The binder covers a surface of PHIKZ126 made up of a helix, a neighbouring strand and the loops around them, with both hydrophobic and charged side chains on offer. All structures and effects on binding here are computed estimates, presumably reasonable but not measured.

Target sequence: MDDTRAELVAAWNVANKPKDNNGRPRDLTVDDVEFIGTDTFLATGTNAKTTMRAKTSSLYFKGEAVIYFNRRSLPEYCLGIKVPGKPTDYTDNLEVAEKLRDVYGIPFIIEEIQPQPITGNTVTIHPYFNNLSWIPTIPVTLEFESS

Starting minibinder, 94 residues: MTAEEKLKELAEKRKEIQLDDPNVELISEKFYKEGNYLIAVQKFYDKETDATIKSIVEVSKKDVENPLVILEVIKNGKLEVRVENRPKNGIEEK

Folding the sequences together gives this model.
């Protein structure tokens, strides 16, 4: 699964099919853009909006686009999984998220997750309110496979 | 140029852009007039992604050189992404 940045850029490319001055394909890349002002937005039938803006450092692109899209449900993506190993195998919930990305392909962007310590045999993954990927009001609490 | 001429030009350009991809086919193209706006709605099917691409071009008779292009990606009957662009501030080549 691609992370949300890659998905939104890919959708923009699918829809716009950008070309250079010679008519050859020149796709927007994740490195060309930043995402600004991500927030809940329900009026379009999706659940979020963001502004995708070309960075000043982009060699080929300028400007910005408003994108309406669906942020993902953490409990839905984590349904039925447990964290591999023991709580003591991990420093914090960010390291757990990296492991879940590696083992289960859950498309975490680690910078979107609030750092939290692990307590007992559970761990909570709670995204920032303005994160791009996840419905921020619905965190997930997971159990480890082992004690 | 007139709003009608601008709309036809953009609708043909959007159609050429999409159909250059061999995985994409045109499903429908319809034209509408709504007050000061002329509107083209195009639907394409992209077999590589199993998605409908809906292109909406709106040209205002009062601002012919600043059309609105709305692009929607629809999968399994659900709107996945909607992108709104205008030429004056939309993402484009430098």
């Amino acid at each position: 699964m691609d992370d949300t940045r890659a998905e939104l850029v890919a959708a923009w490319n699918v829809a716009n099919k950008p070309k250079d001055n010679n008519g050859r394909p020149r796709d927007l890349t994740v490195d060309d853009v930043e995402f600004i002002g991500t927030d809940t937005f329900l009026a379009t039938g999706t659940n979020a909006k963001t502004t995708m803006r070309a960075k000043t450092s982009s060699l080929y692109f300028k400007g910005e686009a408003v994108i309406y899209f669906n942020r993902r449900s953490l409990p839905e993506y984590c349904l039925g999984i447990k964290v591999p190993g023991k709580p003591t195998d991990y420093t914090d919930n960010l390291e757990v998220a990296e492991k879940l990305r590696d083992v289960y392909g859950i498309p975490f962007i680690i910078e979107e997750i609030q750092p939290q310590p692990i307590t007992g045999n559970t761990v909570t993954i709670h995204p920032y309110f303005n994160n791009l990927s996840w419905i921020p009001t619905i965190p997930v609490t997971l159990e480890f496979e082992s004690s | 140029m007139t709003a009608e001429e601008k709309l036809k030009e953009l609708a043909e350009k959007r159609k050429e852009i999409q159909l250059d991809d061999p995985n994409v086919e045109l499903i429908s193209e319809k034209f509408y007039k709504e007050g000061n706006y002329l509107i083209a709605v195009q639907k394409f099917y992209d077999k590589e992604t199993d998605a409908t691409i809906k292109s909406i071009v709106e040209v205002s008779k009062k601002d012919v050189e600043n059309p609105l292009v709305i692009l929607e990606v629809i999968k399994n009957g659900k709107l996945e992404v909607r992108v709104e662009n205008r030429p004056k501030n939309g993402i484009e080549e430098k």

The binder's first helix meets target Ala15, Lys17 and Lys19, while its last two strands and tail make backbone hydrogen bonds along target Tyr60 to Asn70. Each variant mutates the best binder so far, the incumbent, and is compared with it. Mutations carry forward only when their variant becomes the incumbent.

True or false: p.Lys94Glu would cost the binder some predicted binding? False; it is about the same, and the incumbent stays. At the binder's tip, glutamate gives up lysine's hydrogen bonds to the backbone of target Thr56 and Ser58 and its contact with Phe61. It keeps the backbone pairing with Tyr60 and still rests against Tyr60 and Lys62, which may be enough here.

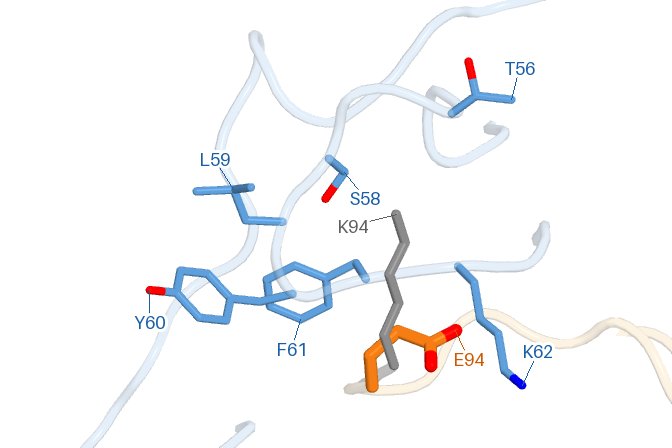
Binder p.Lys94Glu, with the old side chain gray, the new one orange, and target residues including Thr56, Ser58, Tyr60 and Lys62 blue. The close-ups each come from a single predicted structure, whose polar contacts are dashed; the text counts only contacts that most of the models share.

Does p.Asn89Ser weaken or strengthen the predicted grip? Neither; it is essentially unchanged. Both residues pair the binder's last strand with target Glu64 through the backbone, a bond that needs no particular side chain. The binder's first helix and adjoining loop lose contacts with target Lys17 and Lys19 at no evident net cost.

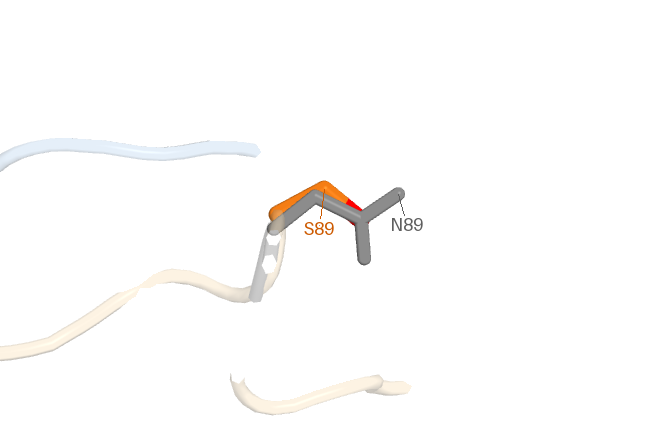
Binder p.Asn89Ser, with no target residue near enough to draw.

True or false: p.Arg14Asn with p.Arg82Phe changes predicted binding very little? True. In the binder's helix, Asn14 lacks arginine's hydrogen bond to the backbone of target Ala15. On its fifth strand, Phe82 preserves the backbone pairing and packing with target Tyr68 and also reaches Thr44. Loss and gain may cancel, or both may be minor.

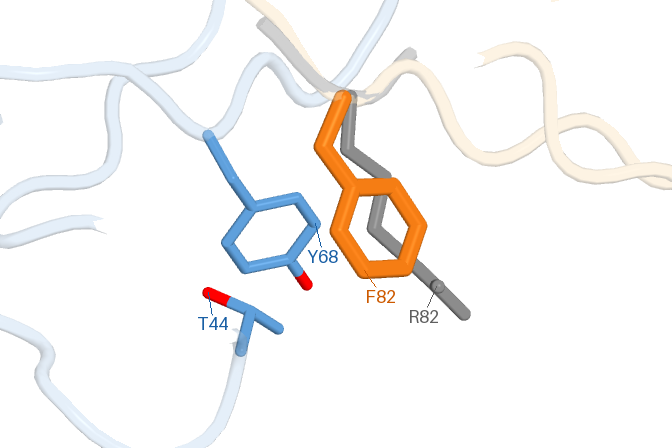
Binder p.Arg82Phe beside target Thr44 and Tyr68.

Would p.Arg14Ser with p.Asn85Gly cost some predicted binding? Yes, the variant falls behind. Binder Ser14 also forfeits the bond to target Ala15, and Gly85, on the fifth strand, removes a light touch on target Trp12, Asn16, Glu64 and Ala65. Glycine may loosen the strand, but the effects of the two mutations cannot be separated.

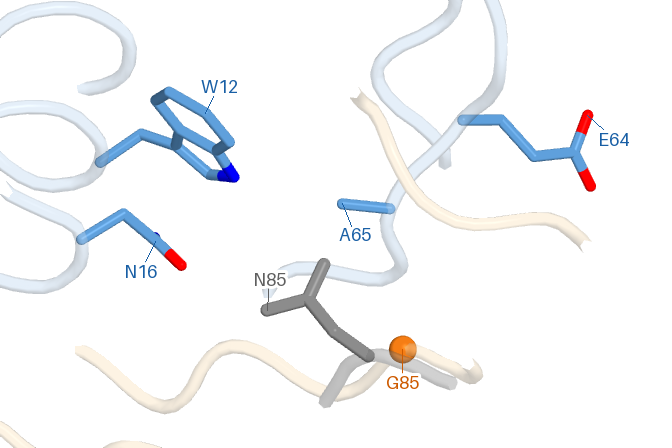
Binder p.Asn85Gly with target Trp12, Asn16, Glu64 and Ala65.

Do p.Val83Ile and p.Asn89Tyr together weaken or strengthen the modelled grip? They strengthen it greatly, and this variant becomes the incumbent. Binder Ile83 lies against target Trp12 as valine does, and its extra carbon may fit the broad ring better while still suiting a strand. Binder Tyr89 loses the backbone bond to target Glu64 and has no steady partner in this model. The contacts do not explain so large a gain, and neither mutation can take sole credit.

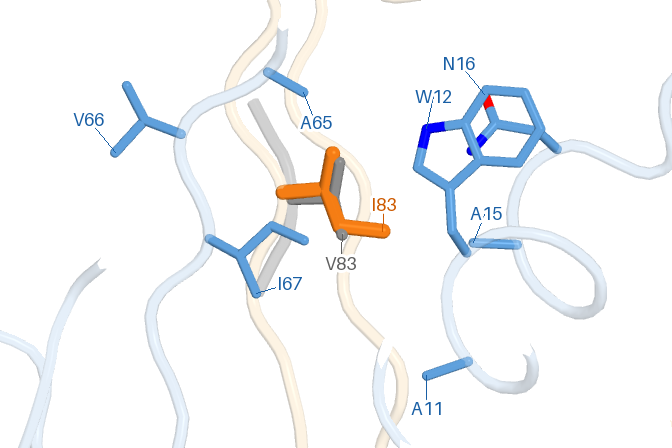
Binder p.Val83Ile among target Ala11, Trp12, Ala15 and Ile67.

True or false: compared with the incumbent, p.Val81Trp changes computed binding very little? False; it deteriorates. On the binder's fifth strand, both residues touch target Ala11. With tryptophan, neighbouring positions gain contacts, but binder Gln18 and Asp21 stop packing against target Lys17, and binder Ile53 leaves target Val14. The bulky ring may shift how the binder sits on the target helix.

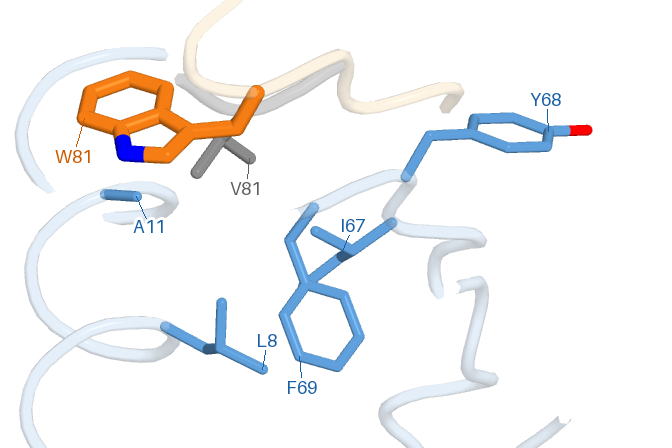
Binder p.Val81Trp near target Leu8, Ala11, Ile67 and Phe69.

True or false: p.Asp20Glu with p.Ile91Leu would sacrifice some predicted binding? True. Binder Glu20 keeps its charge but loses the salt bridge to target Lys19. Binder Ile91, on the last strand, occupies a hydrophobic pocket formed by target Trp12, Leu28, Met52 and Phe61; leucine trades Leu28 and Phe61 for Ala54 and Gly63. Both swaps are chemically mild, which suggests that reach or shape matters.

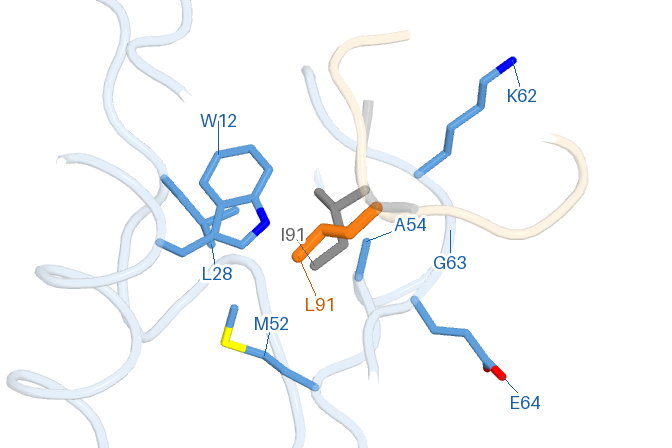
Binder p.Ile91Leu among target Trp12, Leu28, Met52 and Ala54.

Is the predicted grip weaker or stronger with p.Gln18Glu and p.Asp20Gln? Weaker. In the binder's helix, Gln18 hydrogen-bonds to target Lys17 and the backbone of Ala15. Glutamate forms a salt bridge with Lys17 instead, but cannot donate a hydrogen bond to a backbone carbonyl. Neutral Gln20 loses the bridge to target Lys19. The new charge pair apparently fails to repay these losses.

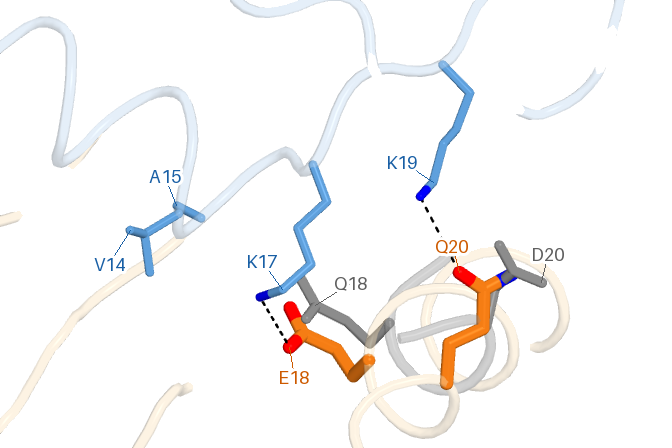
Binder p.Gln18Glu and p.Asp20Gln with target Val14, Ala15, Lys17 and Lys19.

Does p.Asp20Ile with p.Leu71Pro leave modelled binding much as it is? No, it declines. Binder Ile20 replaces the salt bridge with packing against target Lys17, Lys19 and Pro25. On the binder's fourth strand, Pro71 keeps leucine's contact with target Ala15 but not Asn16, and binder Gln18 loses its bond to Ala15. Proline lacks a backbone amide hydrogen and may distort the strand, so either mutation could be responsible.

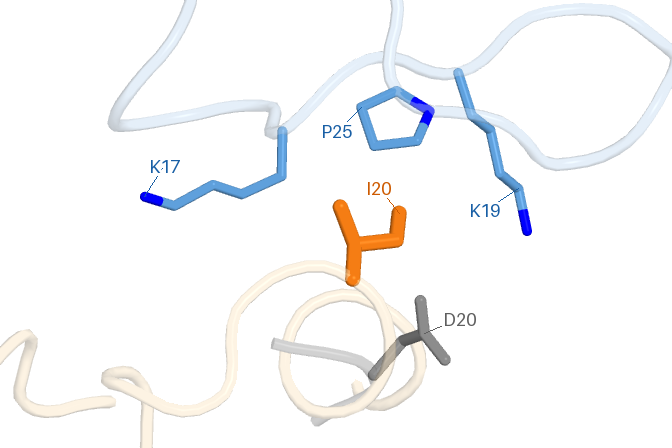
Binder p.Asp20Ile beside target Lys17, Lys19 and Pro25.

True or false: p.Gln18Phe would cost the binder some expected binding? True. The ring lies against target Ala15 and Lys17 but cannot make glutamine's hydrogen bonds to them. As the only mutation, it suggests that this end of the target helix favors a polar partner over hydrophobic bulk.

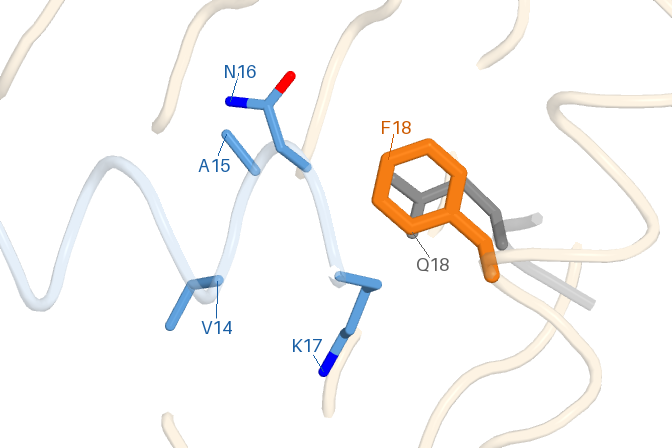
Binder p.Gln18Phe with target Val14, Ala15, Asn16 and Lys17.

Do p.Val81Ser and p.Lys94Arg loosen or tighten the predicted hold? They loosen it. Small, polar Ser81 only grazes target Ala11, where valine makes a hydrophobic contact. Binder Arg94 keeps lysine's contacts and adds hydrogen bonds to the backbone of target Lys55 and Phe61. The lost packing seems the likelier cause, though neither mutation is tested alone.

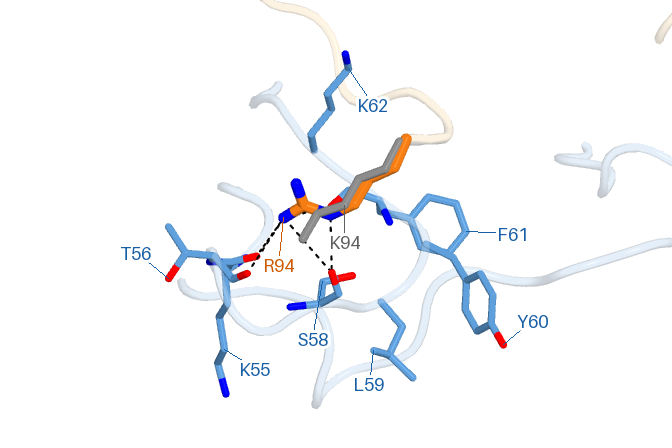
Binder p.Lys94Arg near target Lys55, Thr56, Ser58, Tyr60 and Phe61.

True or false: p.Gln18Asp with p.Arg82Trp makes little difference to predicted binding? False; it deteriorates sharply. Binder Asp18, shorter than glutamine, loses the hydrogen bonds and scarcely reaches target Ala15 and Lys17. Binder Trp82 keeps target Tyr68 and adds Thr44, much as phenylalanine does, although binder Glu84 leaves Tyr68. The other variants at position 18 point toward aspartate as a cause, but the large ring may contribute.

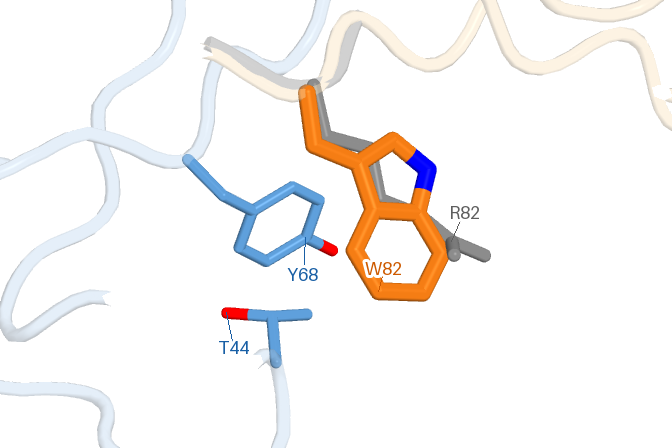
Binder p.Arg82Trp beside target Thr44 and Tyr68.

Would p.Ile17Gly give up some computed binding? Yes. Binder Ile17 only brushes target Asn16 and Lys17, and glycine is similarly marginal beside Lys17 and Lys19, so direct contacts explain little. Glycine's flexibility may destabilize the helix that presents binder Gln18 and Asp20.

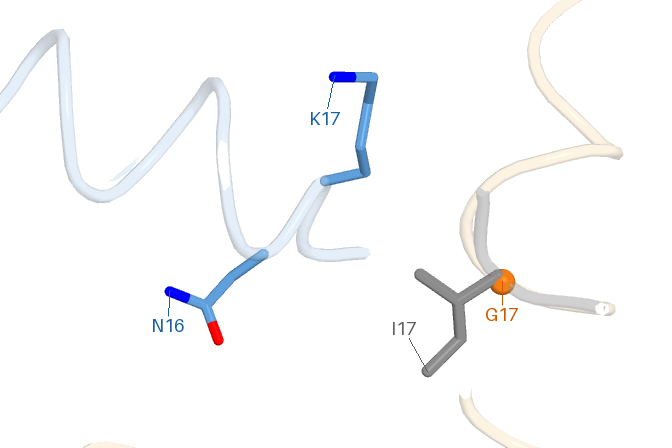
Binder p.Ile17Gly near target Asn16 and Lys17.

Does p.Asn85Asp weaken or strengthen the predicted grip? It strengthens it, giving a new incumbent. Binder Asn85 hardly meets target Ala65, and aspartate has no steady target contact. Elsewhere, binder Thr49 and Val73 settle against target Val14, with Val73 also reaching Ala15, while binder Leu71 leaves Asn16. The benefit may be indirect, since contacts at position 85 do not account for it.

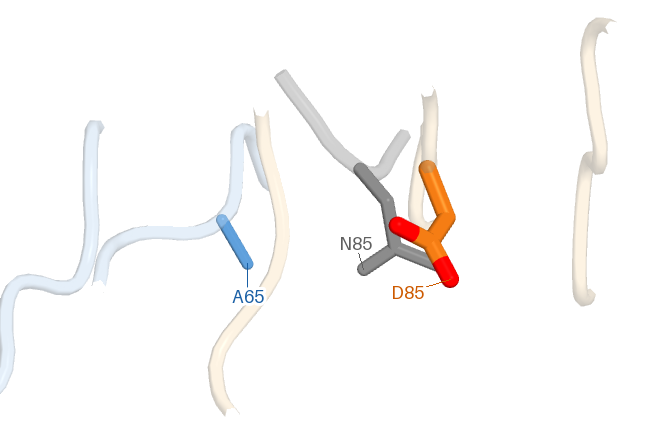
Binder p.Asn85Asp near target Ala65.

True or false: p.Ala51Tyr with p.Lys94Met barely alters modelled binding? False; it worsens. Tyr51, on the binder's third strand, presses on target Val14, which alanine only skims, but binder Thr49 and Val73 lose that residue, perhaps crowded out. Binder Met94 lies along target Leu59 to Lys62 without lysine's bonds to Thr56 and Ser58. Glutamate sheds those same bonds harmlessly, which casts some suspicion on the tyrosine.

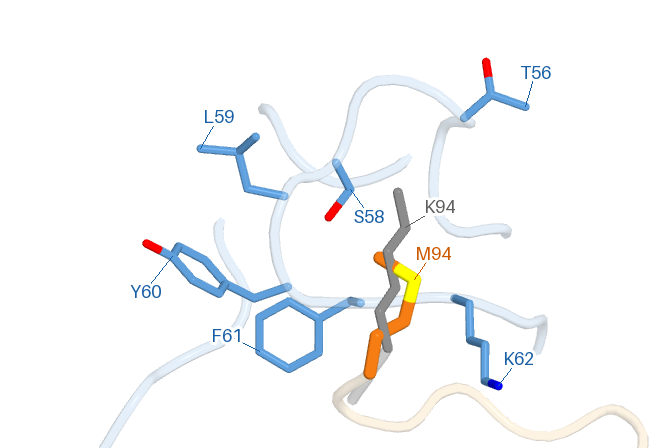
Binder p.Lys94Met with target Thr56, Ser58, Leu59, Tyr60, Phe61 and Lys62.

True or false: p.Asp21Pro with p.Asp85Leu would cost some predicted binding? False; the variant gains and becomes the incumbent. Binder Leu85 reaches target Trp12, extending the hydrophobic cover beside binder Ile83, which now also touches target Ile67. Binder Pro21 keeps aspartate's contact with target Lys17 and may stiffen the loop after the first helix. Either or both could supply the improvement.

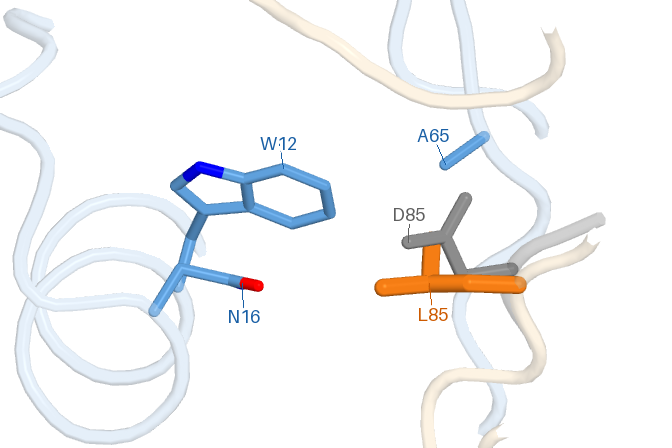
Binder p.Asp85Leu beside target Trp12, Asn16 and Ala65.

Does p.Ile91Leu on its own weaken or strengthen the predicted grip? It weakens it greatly. Leucine keeps target Trp12 and gains Ala54, Gly63 and a backbone bond to Glu64, but loses Leu28, Met52 and Phe61. Binder Leu85 also slips off Trp12. Since leucine and isoleucine are the same size, the pocket appears sensitive to where the side chain branches.

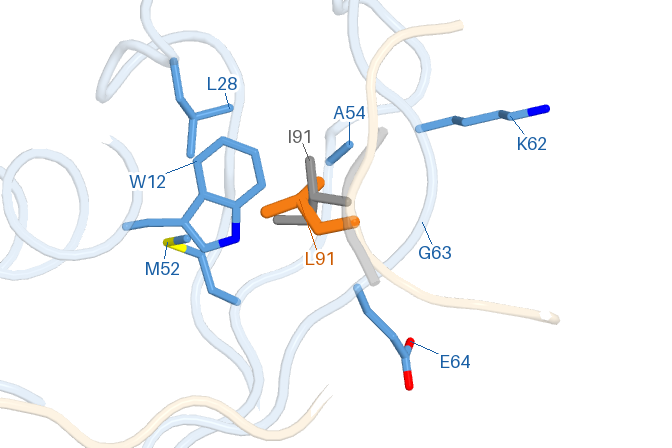
Binder p.Ile91Leu with target Trp12, Leu28, Met52, Ala54, Gly63 and Glu64.

The best design overall carries p.Asp21Pro, p.Val83Ile, p.Asn85Leu (by way of aspartate) and p.Asn89Tyr. It is predicted to bind far better than the start, with a confidently modelled interface.

Final sequence: MTAEEKLKELAEKRKEIQLDPPNVELISEKFYKEGNYLIAVQKFYDKETDATIKSIVEVSKKDVENPLVILEVIKNGKLEVRIELRPKYGIEEK

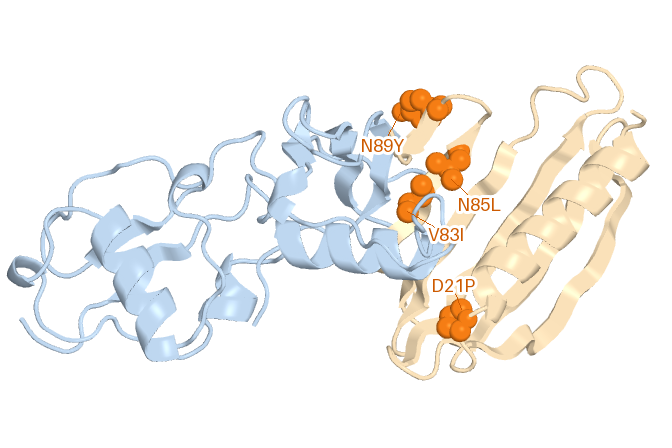
The final complex, with the target pale blue, the binder pale orange and side chains that differ from the start as orange spheres.

The predictions favor a binder that pairs its backbone with target Tyr60, Lys62, Glu64 and Tyr68 and surrounds target Trp12 with aliphatic side chains. The clearest preference is for isoleucine over leucine at binder position 91, reaching target Leu28, Met52 and Phe61. Binder Ile83 and Leu85 add to the cover on Trp12, though they share credit with Tyr89 and Pro21, respectively. In the final model, Tyr89 touches target Ala65 and bonds to the backbone of Val66.

Along the target helix and its following loop, the models favor a compact hydrophobic Val81 facing target Ala11, a hydrogen-bonding Gln18 for target Ala15 and Lys17, and probably a short, acidic Asp20 for target Lys19, although that position changes only in paired mutations. Binder positions 82 and 94 look more tolerant, accepting phenylalanine and glutamate in the variants that carry them. The predictions argue against tryptophan at 81, phenylalanine at 18 and glycine at 17. Less certainly, they also disfavor acids at 18, serine at 81, tyrosine at 51, and proline or glycine at strand positions 71 and 85, respectively.